# Refining a nanobody against an aminoglycoside phosphotransferase

The starting design was a nanobody (VHH) seated on a helical surface of an aminoglycoside phosphotransferase from Streptosporangiaceae. Every structure and binding effect described here was computed, not measured.

Target sequence: MNKAVFDEVSVLWAEHMGLTFPDGLRGVEIHGEPVAYLDFCMAGPLTSYVGSRRGVLDPDQLQTVRECARDLRALLPRVHRRENRAYVARLLRIADLIIGDATDQESSL

Starting nanobody: EVQLVESGGGVVQPGGSLRLSCAASGFTISTAYVYWYRQAAGIERELIASIFEGGITDYVDSVKGRFTISRDNSENTMYLQMNSLRAEDTGLYYCAADELFSSSSLDNIEMYWGQGTLVTVSS

Here is the predicted structure of the unmutated complex.
């Protein structure tokens, strides 16, 4: 576990949990999924990542994060209002940090 | 001051190739999400290619397999290699970027845009 990555994810996730879902994203879809579902999909893995304090995810949780990240990457450049962009960007940053850390650990074997 | 400056546009025959460049200043592209858009006359600007952290790329179906987005972090420049060009690829091509990682706050991220470079594919 990279401590700097874990600490940054923990801060960003706490900030995200303090936000209200933006009205401008209600009913918005990416790849056939409502944006609110991406929020829900991330919550389980992130609760495990942060709550365990181990900073690791099992393969199914990591795959969920990878799938959400794919959708978030497609979504960010299509979202225009500041509040909506900030909400999406935070989730994407979290996902990218987790994926990057997991990839580095795999490569270290 | 943030700037994105496109170059490399021009006139090319169908089936030809062209390489667009986008030189960035005022921020570091290695930690940015970087995009290419295109705009044909009378149509809304269309996202066509993206490159993300870790070198992950995404393309719209109409360019997949023909266009390649890349970046050279040492030159702070990104590229769009366009192969097998078709008349429908004609348009004004813009680079754009979201700079997420050098800011301590994600509350106000705005996309940076270049001025555009014209690509004309004509028989």
């Amino acid at each position: 576990m990279n401590k700097a990555v874990f600490d940054e994810v923990s801060v960003l996730w706490a900030e995200h949990m303090g936000l209200t879902f933006p009205d401008g994203l209600r009913g918005v879809e990416i790849h056939g999924e409502p944006v609110a579902y991406l929020d829900f999909c991330m919550a389980g893995p992130l609760t495990s990542y942060v709550g365990s304090r181990r900073g690791v995810l099992d393969p199914d949780q990591l795959q969920t994060v990878r799938e959400c990240a794919r959708d978030l990457r497609a979504l960010l450049p299509r979202v225009h209002r500041r509040e909506n962009r900030a909400y999406v960007a935070r989730l994407l940053r979290i996902a990218d940090l987790i994926i990057g850390d997991a990839t580095d650990q795999e490569s270290s074997l | 001051e943030v700037q994105l400056v496109e170059s490399g546009g021009g006139v090319v025959q169908p089936g030809g190739s062209l390489r667009l460049s986008c030189a960035a200043s005022g921020f570091t592209i290695s930690t940015a999400y970087v995009y290419w858009y295109r705009q044909a006359a009378g149509i809304e600007r269309e996202l066509i290619a993206s490159i993300f952290e870790g070198g992950i790329t995404d393309y719209v179906d109409s360019v997949k397999g023909r266009f390649t987005i890349s970046r050279d972090n040492s030159e702070n420049t990104m590229y769009l290699q366009m192969n097998s060009l078709r008349a429908e690829d004609t348009g004004l091509y813009y680079c754009a970027a979201d700079e997420l990682f050098s800011s301590s706050s994600l509350d106000n991220i705005e996309m940076y845009w270049g001025q555009g470079t014209l690509v004309t594919v004509s028989s």

Numbering runs sequentially along each chain, without an antibody scheme, and residues belong to the nanobody unless marked as the target's.

In CDR1, the first binding loop, Tyr33 lay against target Leu76 and Leu92 and hydrogen-bonded to target Asp96. Tyr35 joined framework residues Tyr37 and Leu47 around target Pro77. In CDR2, Phe52 rested on target Arg73, and Glu53 sat near target Asp96. From CDR3, Asp98 and Asp107 formed salt bridges with target Arg85 and Arg90 respectively, while Phe101 and Leu106 leaned on target Arg93.

## Phe52 to Lys, Asp98 to Tyr, Ile109 to Tyr

The predicted effect was strongly negative relative to the start, and the variant had no reliable pose. Lysine may have been repelled by target Arg73, where Phe52 had rested. Tyr98 could not retain the salt bridge to target Arg85, and Tyr109 added bulk where CDR3 had met target Ala89.

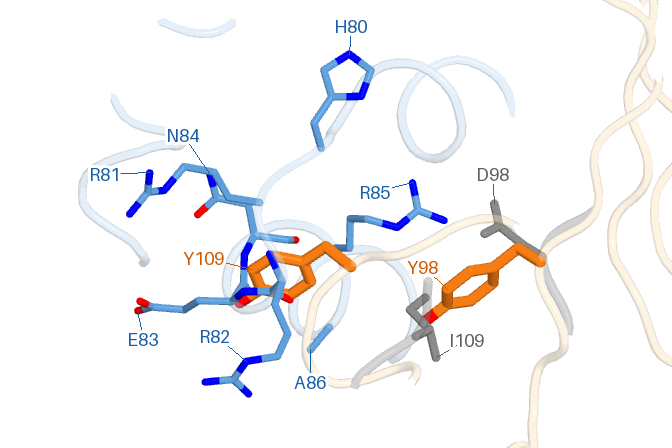
Ile109 to Tyr and Asp98 to Tyr, laid onto the earlier pose near target Arg82 and Arg85, with old side chains gray, new ones orange and target residues blue. Throughout, dashed lines are the polar contacts of just the one model drawn; some don't hold up in repeat predictions, and the text doesn't count them.

## Tyr33 to Val, Ile56 to Asn, Leu100 to Gly

These replacements had a large negative predicted effect, and the nanobody could not be placed with confidence. Valine cannot supply the hydrogen bond that Tyr33 made to target Asp96. Ile56 in CDR2 and Leu100 in CDR3 had only grazed the target, although glycine may have loosened the latter loop.

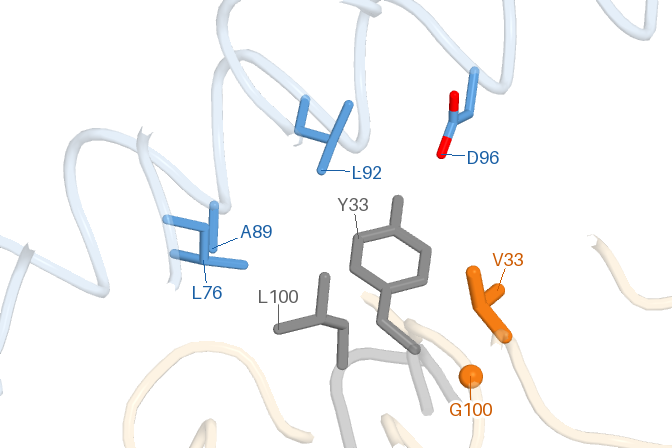
Tyr33 to Val and Leu100 to Gly, with target Leu76, Ala89, Leu92 and Asp96.

## Tyr33 to Ser, Leu106 to Trp, Ile109 to Asp

The predicted effect was neutral, so the start remained the running best. Ser33 kept only a faint contact with target Leu76, and Asp107 lost its salt bridge. In a shifted pose, however, Trp106 met target Arg82, Asp109 gained a backbone hydrogen bond with target Arg85, and Phe52 covered target Leu76 and Leu92. These gains may have offset the losses.

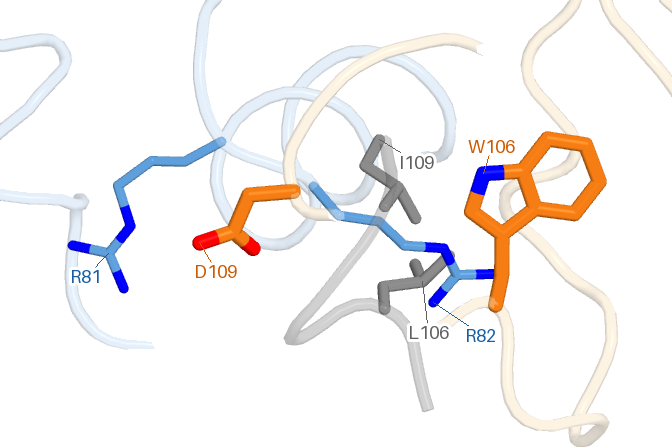
Ile109 to Asp and Leu106 to Trp near target Arg81 and Arg82, with the old binder laid onto the new pose.

## Tyr35 to Phe, Asp107 to Gln

This pair was negative in its predicted effect and yielded no dependable pose. Phenylalanine removed the hydroxyl from the ring that had lain on target Pro77. Glutamine removed the charge that had paired with target Arg90, and either change could have been responsible.

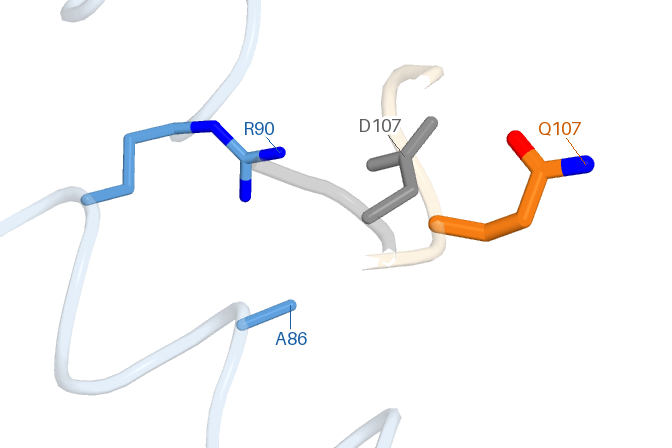
Asp107 to Gln, with target Ala86 and Arg90.

## Tyr33 to Phe, Asn108 to Trp, Ile109 to Gln

A negative effect was predicted, with the pose left uncertain. Phe33 kept an aromatic ring but lacked the hydroxyl for bonding to target Asp96. In CDR3, a bulky tryptophan replaced a residue that had brushed target Arg82, and polar glutamine may have suited target Ala89 less than isoleucine did.

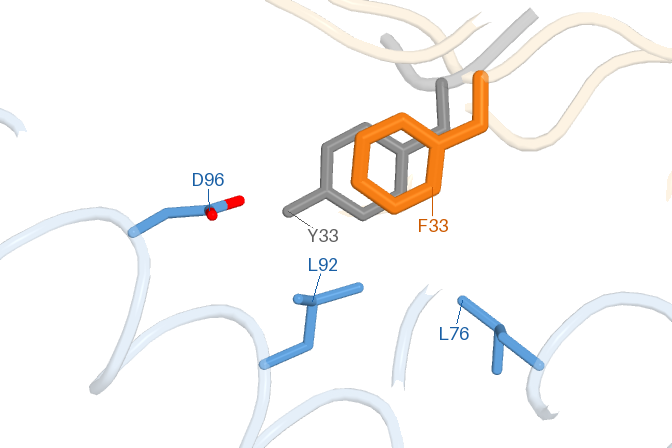
Tyr33 to Phe, with target Leu76, Leu92 and Asp96.

## Gly54 to Leu, Ile109 to Leu

The predicted effect was positive, and this variant became the running best. Gly54 in CDR2 had made no lasting contact, whereas leucine just reached target Ile99. Leu109 only skimmed target Arg85 and Ala89. A little extra hydrophobic contact from CDR2 may have helped, but such light touches did not clearly explain the gain.

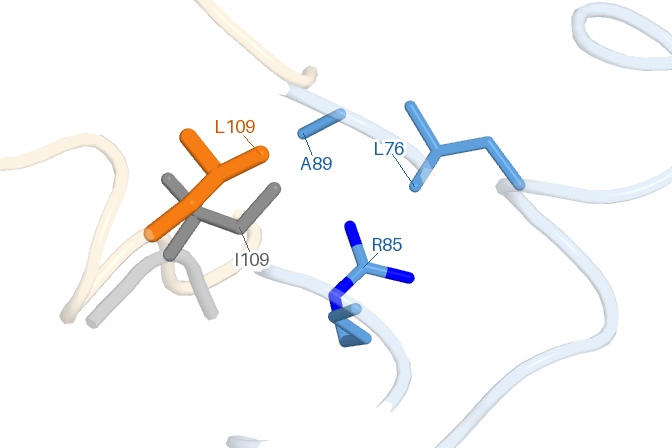
Ile109 to Leu, with target Leu76, Arg85 and Ala89.

## Glu53 to Thr, Asp58 to Glu, Met111 to Gln

Together these had a positive predicted effect, and all were carried forward. Glu53 had held a negative charge beside target Asp96, and threonine hydrogen-bonded to it instead. Relief of that repulsion is a plausible explanation, though it was not tested alone. Glu58 in CDR2 and Gln111 in CDR3 made only light contacts.

Elsewhere, Leu54 settled against target Ile99, Phe101 reached target Asp96, and Leu100 gained a backbone hydrogen bond with target Arg93. Tyr37 lost its bond to the backbone of target Pro77.

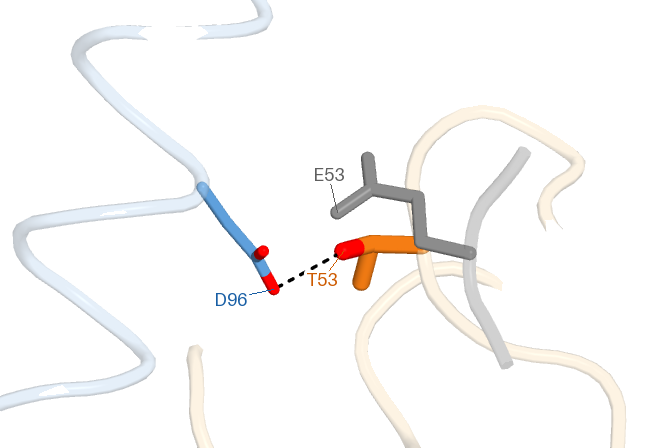
Glu53 to Thr, with target Asp96.

## Phe52 to Tyr, Leu100 to Tyr, Leu106 to Lys

Against the new running best, the predicted effect was strongly negative. Tyr52 hydrogen-bonded to the backbone of target Arg73, and Tyr100 to target Arg90. Yet the pose moved, Tyr35 left target Pro77, and Lys106 kept none of leucine's contacts with target Ala89, Arg90 and Arg93. A positive charge probably fitted poorly beside those arginines.

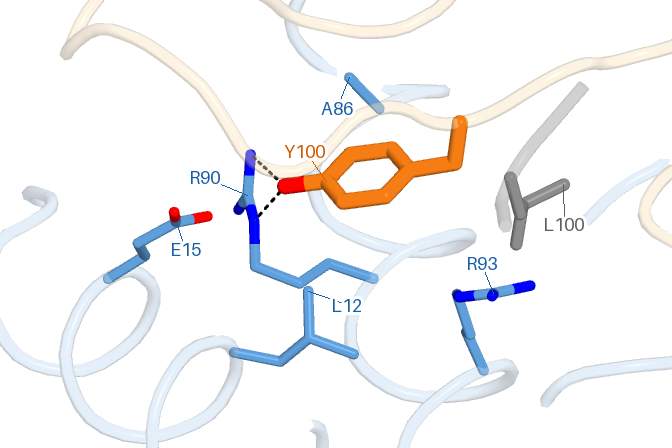
Leu100 to Tyr near target Leu12, Arg90 and Arg93, with the old binder laid onto the new pose.

## Ile56 to Arg, Asp98 to Trp

A large negative effect was predicted, and no trustworthy pose emerged. Asp98 had touched target Leu76 and paired with target Arg85, a role that bulky, uncharged tryptophan was unlikely to fill. Arg56 may also have been repelled by target Arg73.

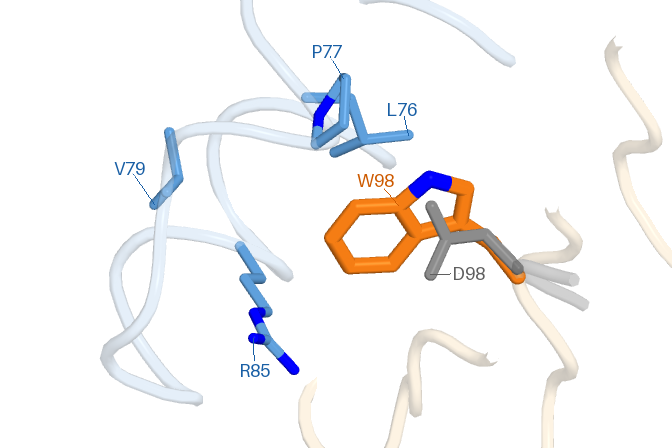
Asp98 to Trp, with target Leu76, Pro77 and Arg85.

## Thr53 to Tyr, Leu106 to Val, Asp107 to Glu

The variant's predicted effect was negative. Tyr53 lay against target Asp96 and Leu97 but gave up threonine's hydrogen bond, while the shorter Val106 lost steady contact with the target. Glu107 preserved the salt bridge to target Arg90, which made the other two replacements the likelier causes.

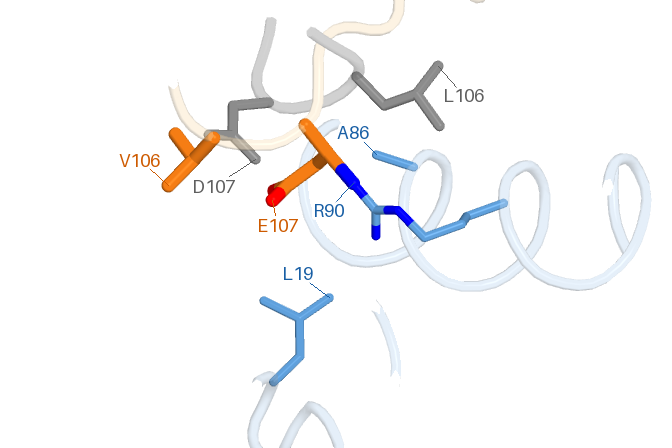
Leu106 to Val and Asp107 to Glu near target Ala86 and Arg90, with the old binder laid onto the new pose.

## Tyr33 to Met, Asn108 to Gln, Gln111 to Glu

The predicted effect was sharply negative, with no convincing placement on the target. Methionine could not reproduce the flat ring against target Arg73, Leu76 and Leu92, or the hydroxyl bond to target Asp96. The two CDR3 positions had been peripheral, but their share remained unknown.

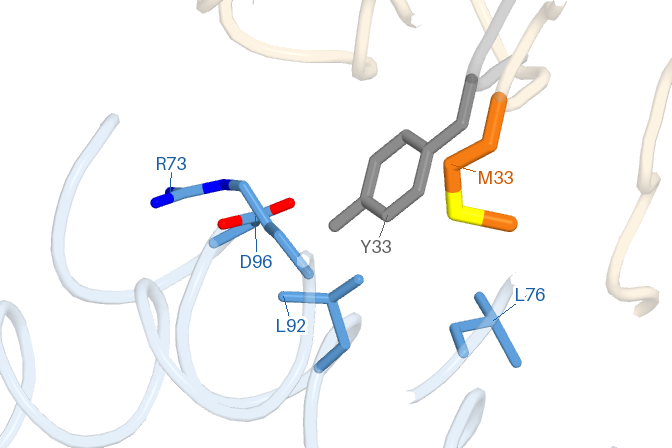
Tyr33 to Met, with target Arg73, Leu76, Leu92 and Asp96.

## Thr53 to Arg, Leu106 to Arg, Asn108 to Thr

This combination gave a negative predicted effect. In an altered pose, Arg53 lost the hydrogen bond to target Asp96 and came near the like charge of target Arg93. Arg106 only brushed target Arg90, although Thr108 hydrogen-bonded to it. The added positive charges probably suited this arginine-rich helix poorly.

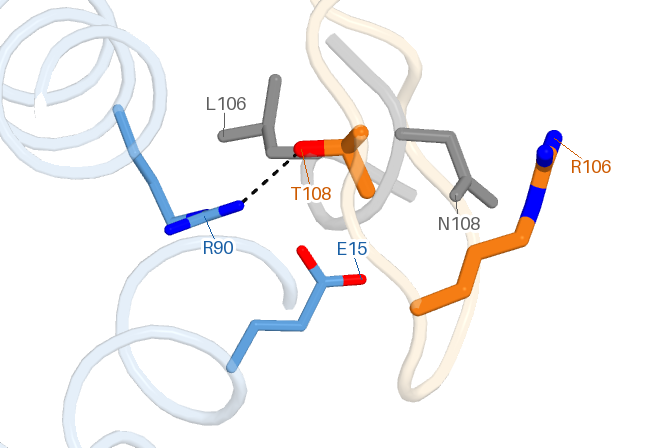
Leu106 to Arg and Asn108 to Thr near target Glu15 and Arg90, with the old binder laid onto the new pose.

## Ile56 to Thr, Phe101 to Gly, Glu110 to Gln

Here the predicted effect was negative. Glycine removed the ring that had covered target Arg93, Asp96 and Leu97, and Gln110 in CDR3 lost a salt bridge to target Arg82. The nanobody shifted and Thr56 met target Arg73, but the new contacts apparently did not make up the difference.

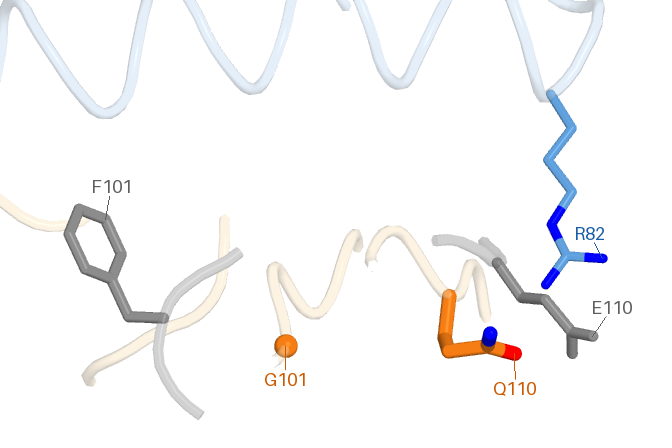
Phe101 to Gly and Glu110 to Gln near target Arg82, with the old binder laid onto the new pose.

## Tyr35 to Arg, Phe52 to Leu, Phe101 to Tyr

The effect was predicted to be strongly negative, and the pose was unresolved. The variant lost the rings that had faced target Pro77 and Arg73, and brought a positive charge toward a basic surface. Tyr101 also added a hydroxyl to a ring that had lain on target Leu97. Any of these might have contributed.

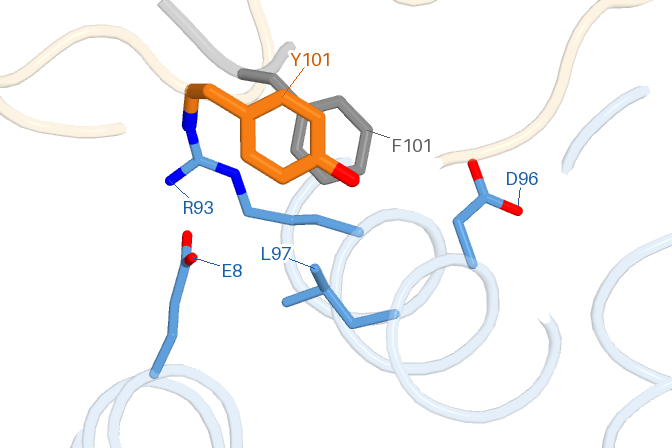
Phe101 to Tyr, with target Arg93, Asp96 and Leu97.

## Leu100 to Tyr, Asn108 to Asp

These two produced a negative predicted effect. Tyr100 reached target Leu12 and hydrogen-bonded to target Arg90, but lacked leucine's backbone bond with target Arg93. Asp108 paired with target Arg90 while approaching the like charge of target Glu15. The pose changed and Phe101 left target Arg93, so the new bonds may have come at the expense of the existing fit.

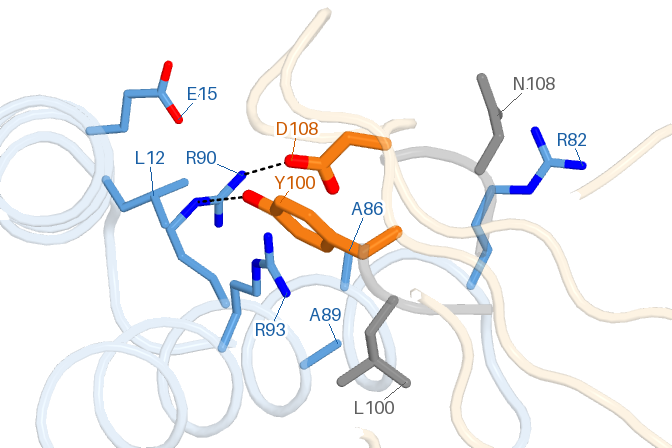
Leu100 to Tyr and Asn108 to Asp, with target Leu12, Glu15, Arg90 and Arg93.

## Ile56 to Phe, Phe101 to Arg

The predicted effect was negligible, and the running best stood. Arg101 held none of phenylalanine's contacts, but Phe56 pressed against target Arg73, which isoleucine had only grazed. Phe52 also gained contact with target Leu92, and Leu100 lay against target Arg93, perhaps compensating for the loss.

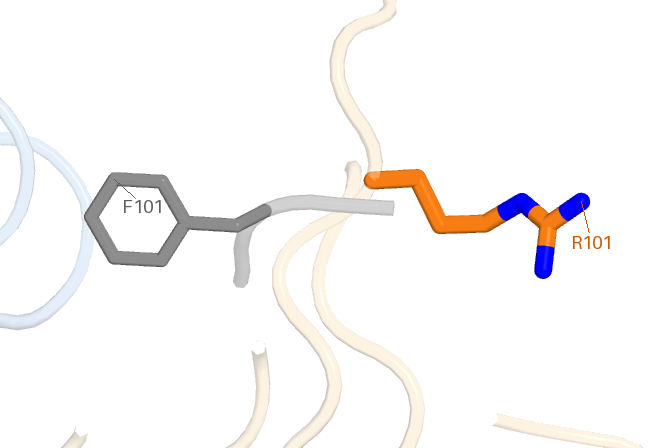
Phe101 to Arg, with the old binder laid onto the new pose and no target residue close enough to draw.

## Leu54 to Val, Leu100 to Asn

This variant had a large negative predicted effect. Val54 still touched target Asp96 but no longer reached target Ile99, and Asn100 lost leucine's contacts with target Ala89 and Arg93. The pose shifted, and Thr53 lost its hydrogen bond. Together, the leucines may have helped hold both loops against the helix.

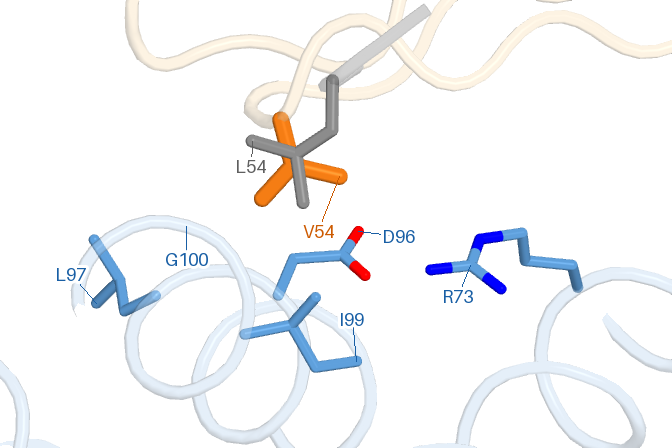
Leu54 to Val, with target Arg73, Asp96 and Ile99.

## Ile56 to Thr, Glu99 to Asp, Ser102 to Gly

A positive predicted effect made this variant the running best. Thr56 had no lasting target contact, nor did CDR3 positions 99 and 102 before or after replacement. Tyr33 gained a hydrogen bond to target Arg73, while Leu100 came away from target Ala89. The direct contacts did not explain the gain, which may have reflected loop shape.

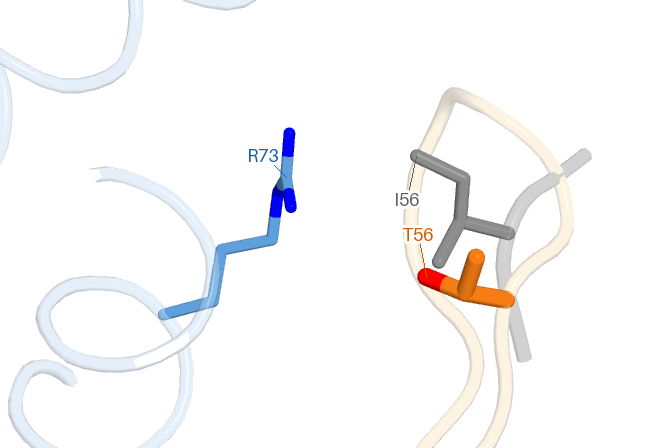
Ile56 to Thr, with target Arg73.

## The resulting design

That last variant was the best overall. It carried Glu53 to Thr, Gly54 to Leu, Ile56 to Thr, Asp58 to Glu, Glu99 to Asp, Ser102 to Gly, Ile109 to Leu and Met111 to Gln. Their combined predicted effect was strongly positive relative to the start, and confidence in the modelled interface was moderate.

Final nanobody: EVQLVESGGGVVQPGGSLRLSCAASGFTISTAYVYWYRQAAGIERELIASIFTLGTTEYVDSVKGRFTISRDNSENTMYLQMNSLRAEDTGLYYCAADDLFGSSSLDNLEQYWGQGTLVTVSS

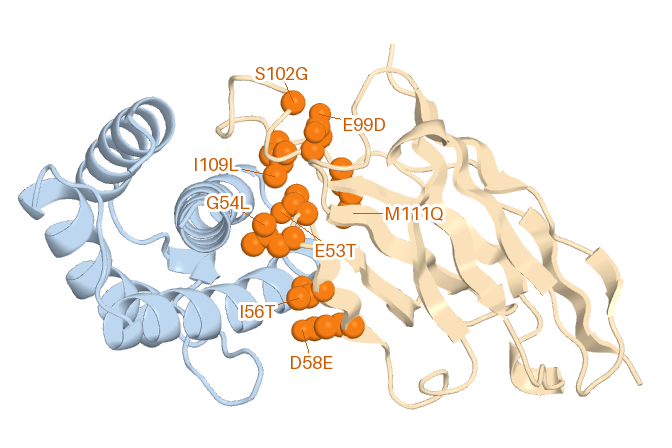
The final complex, with the target pale blue, the binder pale orange and side chains that differ from the start as orange spheres.

## What this target wants from a binder

The predictions favored aromatic residues at 33, 35 and 52, covering target Arg73, Leu76, Pro77 and Leu92, with framework Leu47 alongside. Tyrosine suited position 33 by combining a ring with hydrogen bonding, although serine was tolerated in one rearranged complex. Near target Asp96 and Ile99, the favored pairing was a small, neutral hydrogen-bond donor at 53 and a leucine at 54.

In CDR3, the predictions favored acidic residues at 98 and 107, opposite target Arg85 and Arg90. Hydrophobic Leu100, Phe101 and Leu106 completed the interface around target Arg93, though arginine at 101 was tolerated alongside Phe56.

Because replacements always came in groups, the things to avoid are inferences. The predictions disfavored variants with large aromatics at 98, positive charges at 35, 52, 53 or 106, and glycine, asparagine or tyrosine at 100. Extra hydrogen bonds did not ensure improvement, and no variant that shifted the pose surpassed the running best. The favored route kept the aromatic contacts and salt bridges in place while adjusting the residues around them.